# Substitutions in a nanobody against a YdhG-like protein

The starting design was a 116-residue nanobody (VHH) modelled against a YdhG-like domain-containing protein from Bacteroidota.

Target: MTSDKDIITFLSSYSEKVTADALLLRKLLFAHLPDIQEQIDLPAKMIGYCYGQKYAELICMLIPSKKGLKLSFNRGSSLPDPDKLLQGTGKISRYVEIEGENEINSPQLKRLLAAALEAYRALK

Starting nanobody: QLQLVESGGGLVQAGGSLRLSCTASGSTFGMGWFRQGPGKEREFVAWIRSYGGSTYYADSVKGRFTISRDNAKNTLYLQMNSLKSEDTAVYYCAARELERWFSLVWGKGTRVTVSS

Computed backbone of the complex, before any changes:
Amino acid sequence: MTSDKDIITFLSSYSEKVTADALLLRKLLFAHLPDIQEQIDLPAKMIGYCYGQKYAELICMLIPSKKGLKLSFNRGSSLPDPDKLLQGTGKISRYVEIEGENEINSPQLKRLLAAALEAYRALK
Amino acid sequence: QLQLVESGGGLVQAGGSLRLSCTASGSTFGMGWFRQGPGKEREFVAWIRSYGGSTYYADSVKGRFTISRDNAKNTLYLQMNSLKSEDTAVYYCAARELERWFSLVWGKGTRVTVSS
């Protein structure tokens, strides 16, 4: 089980803004994904949000970088995205570029999270 | 069930080299090495993705260790050069599969001891 200390340590090499946005986004994810588990993926330098240990149980990944913050959906190409938040050209994955707290707190992002959760539940 | 078997550990003097091997019994979505030194937690060493072959290294080994994979033999390698006493550890092979994406599949480990 990932602790708050583990998260702080993982984020410690990123800028103050990226860290602050990541922590706020983390809070949103726990609020809108019931019983979601959090797992740091050190080889990928990402934090996974998942309901189990399988790839199919991954909902999204929080991806910090020197330049900013992304929230990635491993099956994003199949998610309904009426607000056009999703970017990327991968076969099945898509991401949202997180620019700050206004986007993190937006109803558009909340709707996308709900869609991702519903898509996961439909595959079960 | 996917199985991983490491080999190549041993005793080596500081400044020396060793090559570790890990043979997988089936397909993976990536493989890598972790290590656990005396009194320490298991830590990441190196990873190679199955698609694209991208490699990643812990800062403590970058420039000294090289990870590689022979797809035909289903075998992962770790070439360890310029070994230091701090590299003394049990080295574990790990692999990602769809059923064990975050928890990974783990080998039993191979011991490397670097003497002064």

Numbering runs sequentially along each chain, not by an antibody scheme. The nanobody's Phe44 and Trp47 rested on target Pro43, while its Arg96 and Glu99 formed salt bridges with target Asp41 and Lys54, respectively. Nanobody Leu98 and residues 101 to 103 lay along target Gln53, Lys54 and Tyr55, held partly by backbone hydrogen bonds.

All structures and binding changes here came from computational predictions, not measurements. Each variant was built on and compared with the best design so far, called the reference.

## Leucine 98 to valine, glutamate 99 to methionine

Leu98 lay against target Tyr55, sharing a backbone hydrogen bond, and Glu99 paired with target Lys54. Computed binding went down when both were replaced. No reliable pose emerged, so lost packing and lost charge pairing were only possible explanations.

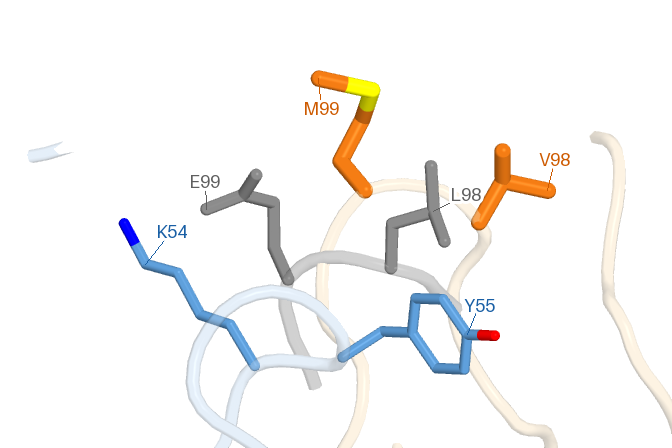
Leucine 98 to valine and glutamate 99 to methionine, overlaid on the earlier pose near target Lys54 and Tyr55, with old side chains gray, new ones orange and target residues blue. Dashes in these pictures mark polar contacts in a single prediction; the text follows the consensus of the predictions, so the two can differ.

## Glutamate 97 to serine

Glu97 had no consistent contact with the target. Serine was expected to help, and this variant became the reference. Ser97 made no lasting contact either, so the contacts did not explain the gain.

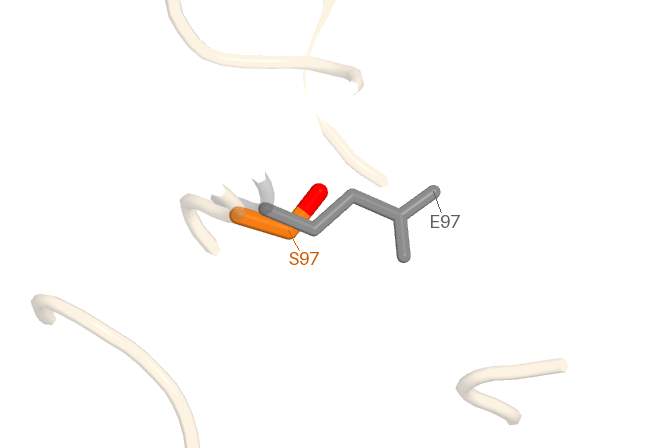
Glutamate 97 to serine, with no target residue near enough to draw.

## Arginine 100 to glycine, serine 103 to glutamine

Arg100 grazed target Gln53, which Ser103 touched and hydrogen-bonded through its backbone. The pair sent computed binding sharply down and left the pose uncertain. Glycine may have loosened the loop, or the longer glutamine may have crowded it.

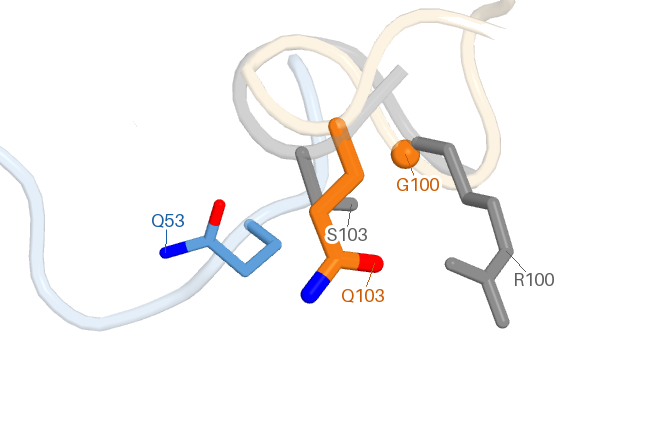
Arginine 100 to glycine and serine 103 to glutamine beside target Gln53.

## Glycine 52 to aspartate, tyrosine 56 to leucine

Nanobody Gly52 had no stable partner, and Tyr56 only brushed target Pro43. Computed binding went up greatly, and both substitutions were carried forward.

The pose shifted, with Leu56 settling against target Ala44 and Lys45 while Asp52 stayed unengaged. Nanobody Phe29, Phe34 and Trp47 gained contact with target Tyr55, Pro43 and Ala44, respectively. Glu99 lost its salt bridge to target Lys54, and Phe102 left target Gly48. The smaller leucine may have allowed closer seating, but neither substitution was tested alone.

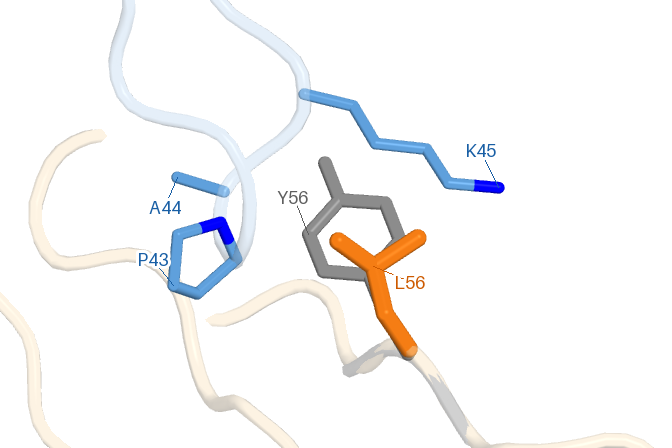
Tyrosine 56 to leucine near target Pro43, Ala44 and Lys45, with the old nanobody overlaid on the new pose.

## Tyrosine 51 to phenylalanine

Tyr51 sat against target Met46, Ile63 and Tyr95, with a backbone hydrogen bond to target Ser93. Removing its hydroxyl left computed binding about level, and the reference stood. Phe51 kept that packing and added target Ser72 but lacked the hydrogen bond, while Arg49 left target Met46. The ring seemed to matter more than the hydroxyl.

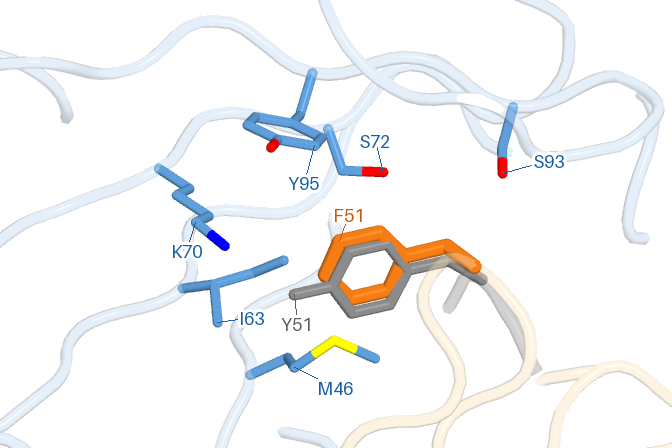
Tyrosine 51 to phenylalanine among target Met46, Ile63, Ser72, Ser93 and Tyr95.

## Phenylalanine 29 to methionine, phenylalanine 102 to glutamine

Phe29 touched target Tyr55, Leu58 and Met61, and Phe102 lay against target Gln39 and Gln53. Computed binding hardly moved, so neither substitution was kept. Met29 held on to target Tyr55 and Leu58, while Gln102 retained both glutamine neighbors and hydrogen-bonded to target Gln39. New polar contacts may have offset reduced hydrophobic packing.

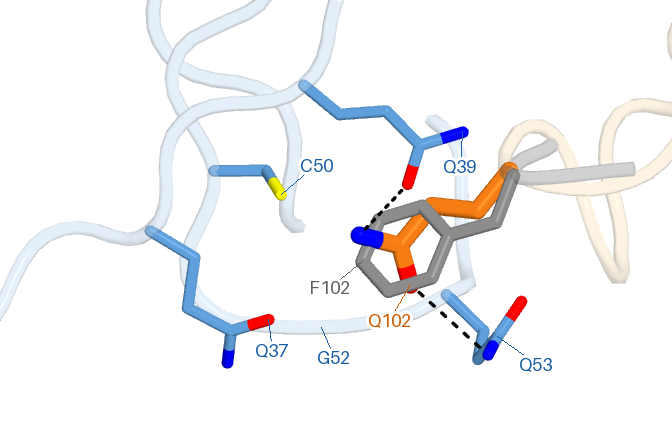
Phenylalanine 102 to glutamine near target Gln39, Cys50 and Gln53.

## Leucine 56 to tyrosine, arginine 100 to phenylalanine

Leu56 rested on target Ala44 and Lys45, and Arg100 hydrogen-bonded to target Gln53 in this reference. The combination was expected to hurt badly, and no dependable pose was found. That fit a preference for leucine at 56, although the lost hydrogen bond could also have contributed.

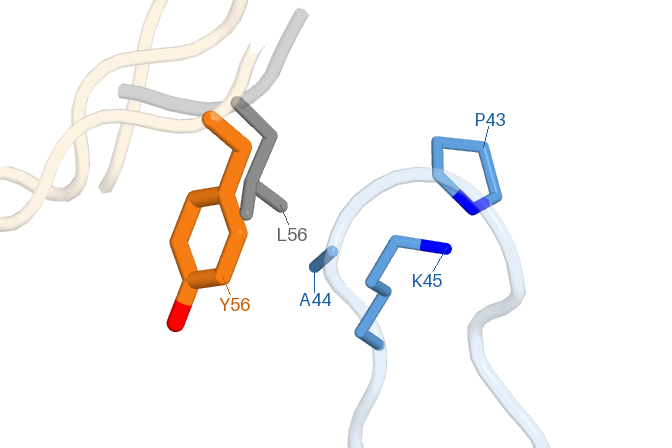
Leucine 56 to tyrosine beside target Pro43, Ala44 and Lys45.

## Arginine 49 to tyrosine

Arg49 hydrogen-bonded to the backbone of target Ala44 and lay along target Met46. This substitution alone took computed binding far down, without a settled pose. A rigid ring probably could not reproduce the reach and hydrogen-bonding geometry of arginine.

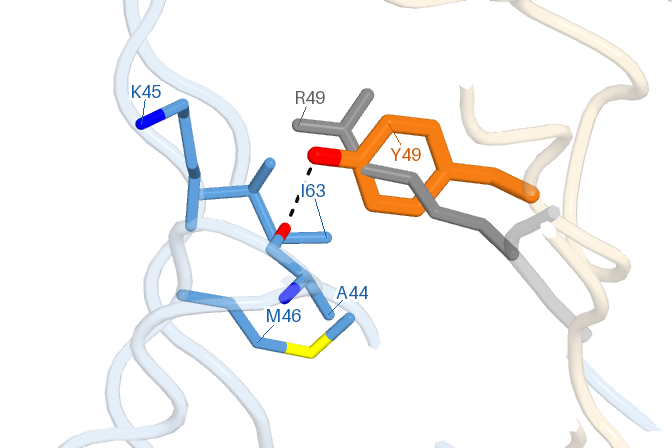
Arginine 49 to tyrosine near target Ala44, Lys45, Met46 and Ile63.

## Arginine 96 to tyrosine, arginine 100 to leucine

Arg96 formed the salt bridge to target Asp41, and Arg100 bonded to target Gln53. Computed binding went down steeply, and the nanobody could not be placed reliably. Removing the aspartate's charge partner was a plausible cause, though inseparable here from the change at 100.

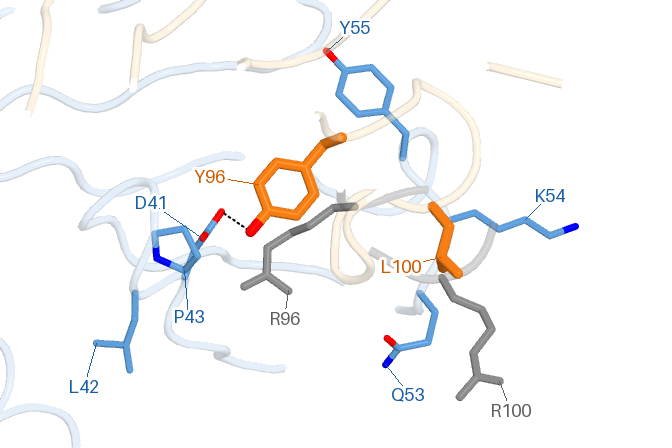
Arginine 96 to tyrosine and arginine 100 to leucine near target Asp41 and Gln53.

## Tryptophan 47 to tyrosine

Trp47 covered target Pro43 and Ala44. Tyrosine was expected to hurt and was not kept. It reached the same residues, but Trp101 lost contact with target Lys54. The smaller ring may have supported this reference's pose less well.

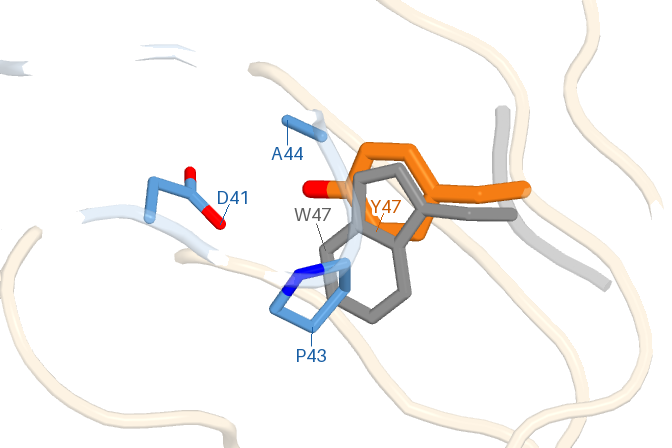
Tryptophan 47 to tyrosine beside target Asp41, Pro43 and Ala44.

## Phenylalanine 29 to tyrosine, tryptophan 101 to tyrosine

Phe29 contacted target Tyr55, Leu58 and Met61. Trp101 spread across target Gln39, Gly48, Cys50, Gln53, Lys54 and Leu58, hydrogen-bonding to the target backbone at Gly52 and Gln53. With both tyrosines, computed binding went up, making this the reference.

Tyr101 kept the backbone bond to target Gln53, hydrogen-bonded to target Asp41 and nestled against target Tyr55, Leu58 and Met61. Tyr29 retained only target Tyr55. Elsewhere, Phe102 gained target Leu58, Tyr51 lost its bond to target Ser93, and Leu98 stopped packing against target Tyr55. Tyrosine at 101 plausibly suited a hydrophobic patch bordered by a carboxylate, but the gain belonged to the pair.

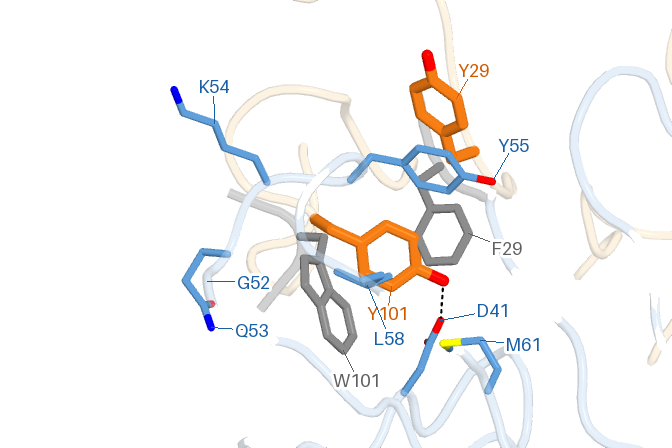
Phenylalanine 29 to tyrosine and tryptophan 101 to tyrosine among target Asp41, Gln53, Tyr55, Leu58 and Met61.

## Tyrosine 51 to histidine, arginine 96 to leucine

Tyr51 now touched target Met46, Ile63, Lys70 and Tyr95, while Arg96 still paired with target Asp41. Computed binding went down heavily, with no trustworthy pose. A more polar ring on a largely hydrophobic patch, the missing salt bridge, or both could have been responsible.

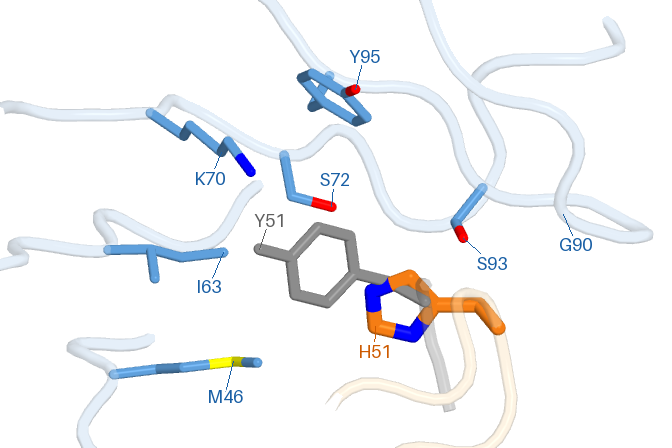
Tyrosine 51 to histidine, overlaid on the earlier pose near target Met46, Ile63, Lys70 and Tyr95.

## Arginine 100 to methionine

In this reference, Arg100 only skimmed target Gln53. Methionine left computed binding essentially unchanged and was not adopted. It leaned against that same glutamine, suggesting that a positive charge was dispensable here. The earlier losses involving position 100 may therefore have come from the accompanying substitutions, although glycine, phenylalanine and leucine need not behave like methionine.

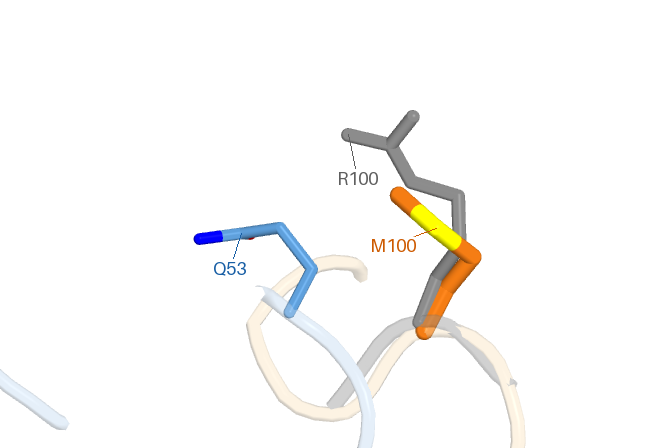
Arginine 100 to methionine beside target Gln53.

## Tyrosine 29 to arginine, leucine 98 to arginine

Both residues met target Tyr55, Tyr29 through packing and Leu98 through a backbone hydrogen bond. The arginines were expected to hurt severely, and the pose was unresolved. Placing two charges around an aromatic, largely hydrophobic site was probably unfavorable.

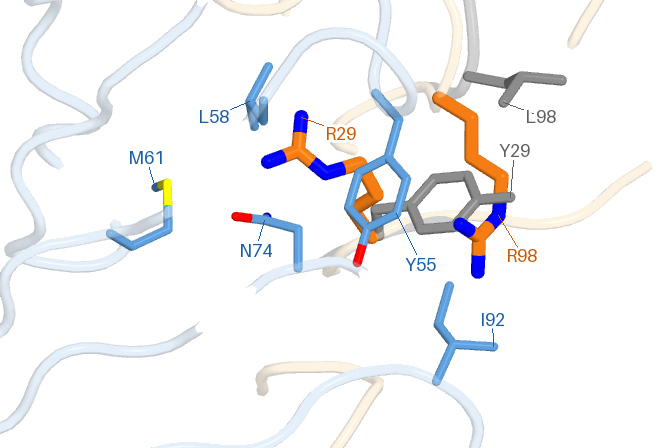
Tyrosine 29 to arginine and leucine 98 to arginine, overlaid on the earlier pose near target Tyr55, Leu58 and Met61.

## Tryptophan 47 to tyrosine, tyrosine 51 to phenylalanine

Trp47 lay over target Pro43 and Ala44, and Tyr51 over target Met46, Ile63, Lys70 and Tyr95. Computed binding held about steady, leaving the reference in place. Both new rings kept those contacts, Phe51 added target Ser72, and Arg49 lost target Met46. Tyr47 had been unfavorable alone in an earlier reference, so its cost apparently depended on the surrounding sequence.

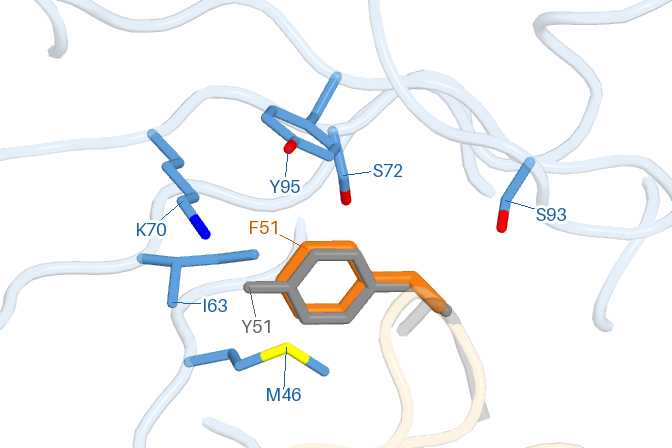
Tyrosine 51 to phenylalanine near target Met46, Ile63, Lys70, Ser72 and Tyr95.

## Tyrosine 51 to isoleucine, arginine 96 to glutamate

Tyr51 occupied the patch around target Ile63 and Tyr95, and Arg96 balanced target Asp41. Computed binding went down for this variant. Ile51 touched target Met46, Met61 and Ser72 and made a backbone hydrogen bond to target Ser93, while Arg49 gained packing against target Ala44. Glu96 put a negative charge near target Asp41, probably causing repulsion. The contacts did not settle why this charge reversal cost less than the variants with a neutral residue at 96.

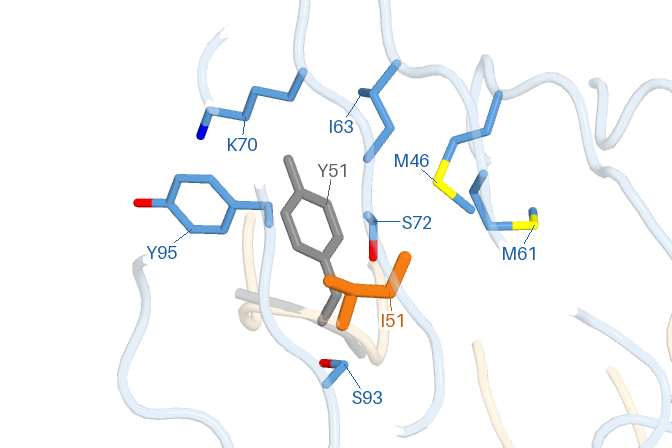
Tyrosine 51 to isoleucine among target Met46, Met61, Ile63, Ser72, Ser93 and Tyr95.

## Tryptophan 47 to asparagine, arginine 100 to leucine

Trp47 rested on target Pro43 and Ala44, whereas Arg100 made only glancing contact with target Gln53. Replacing both drove computed binding far down and gave no credible pose. A small polar side chain probably could not cover the proline as a ring did, though Leu100 may have shared the blame.

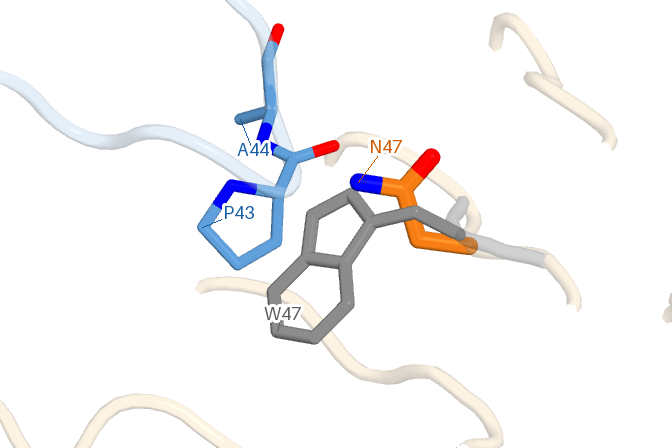
Tryptophan 47 to asparagine, overlaid on the earlier pose beside target Pro43 and Ala44.

## Glutamate 99 to aspartate, tyrosine 101 to proline

Glu99 lightly brushed target Gln53 and Lys54. Tyr101 hydrogen-bonded to target Asp41 and Gln53 and touched target Tyr55, Leu58 and Met61. This pair was expected to hurt greatly.

Asp99 remained peripheral, while Pro101 touched only target Gln53 and Lys54, and packing was rearranged elsewhere. Proline has no hydroxyl, aromatic ring or backbone NH, which made it the likelier cause.

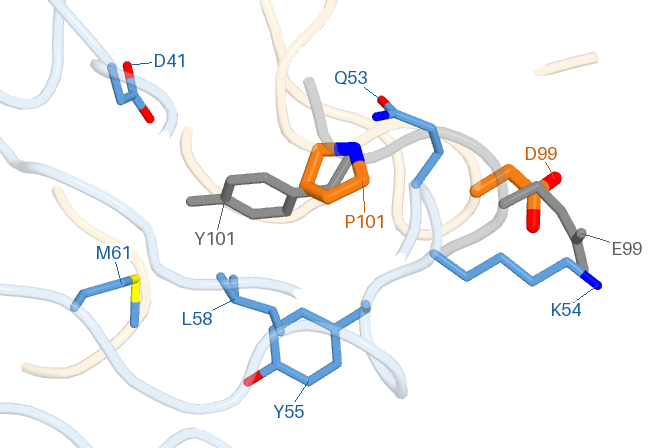
Glutamate 99 to aspartate and tyrosine 101 to proline near target Asp41, Gln53, Lys54 and Tyr55.

## Arginine 49 to lysine

Arg49 still bonded to the backbone of target Ala44 and contacted target Met46. Computed binding went down sharply with lysine. Lys49 kept both interactions and also pressed against target Ala44, but Tyr51 lost target Lys70 and Tyr101 lost its packing against target Asp41. These modest changes did not fully explain the drop. Together with the tyrosine result, it suggested that arginine's length or flat guanidinium group mattered beyond its charge.

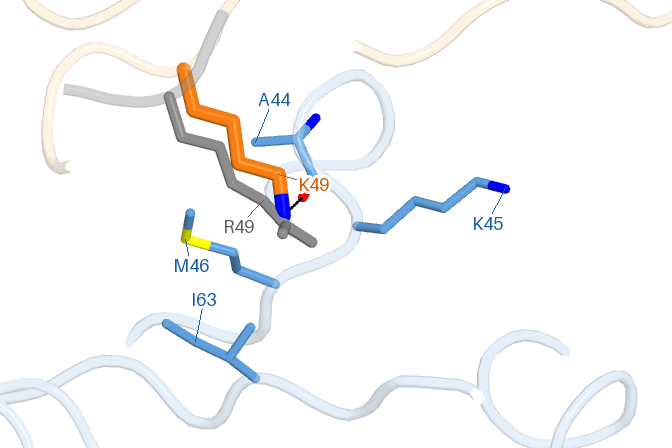
Arginine 49 to lysine near target Ala44, Lys45, Met46 and Ile63.

## The resulting design and what the predictions favor

The best design carried phenylalanine 29 to tyrosine, glycine 52 to aspartate, tyrosine 56 to leucine, glutamate 97 to serine and tryptophan 101 to tyrosine. Its computed binding was far above that of the start, and its interface was predicted with confidence.

Final nanobody: QLQLVESGGGLVQAGGSLRLSCTASGSTYGMGWFRQGPGKEREFVAWIRSYDGSTLYADSVKGRFTISRDNAKNTLYLQMNSLKSEDTAVYYCAARSLERYFSLVWGKGTRVTVSS

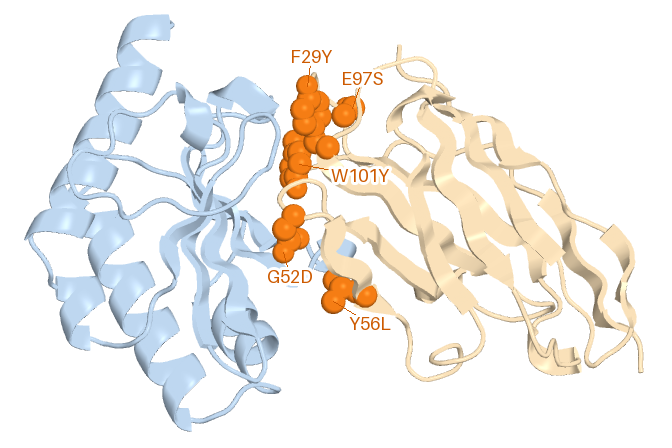
The whole final complex, with the target pale blue, the nanobody pale orange and side chains that differ from the start as orange spheres.

The predictions favor hydrophobic cover over target Pro43 to Lys45, supplied by nanobody Phe34, Phe44, Trp47 and Leu56. They favor arginine specifically at 49, reaching the backbone of target Ala44, and tyrosine or phenylalanine at 51, against target Met46, Ile63 and Tyr95. Around target Asp41, the preferred arrangement combines a salt bridge from Arg96 with a hydrogen bond from Tyr101, whose ring joins Tyr29 at target Tyr55. Backbone bonds from nanobody positions 98 and 101 hold the loop alongside. The evidence for 29, 56, 96, 98 and 101 came only from paired substitutions.

There appears to be room for methionine at 100 and for glutamine at 102, the latter tested alongside Met29. The predictions argue against replacing Arg49, even with lysine, and against combinations that remove the positive charge at 96, strip the ring from 47 or 101, restore tyrosine at 56, or put arginines around target Tyr55.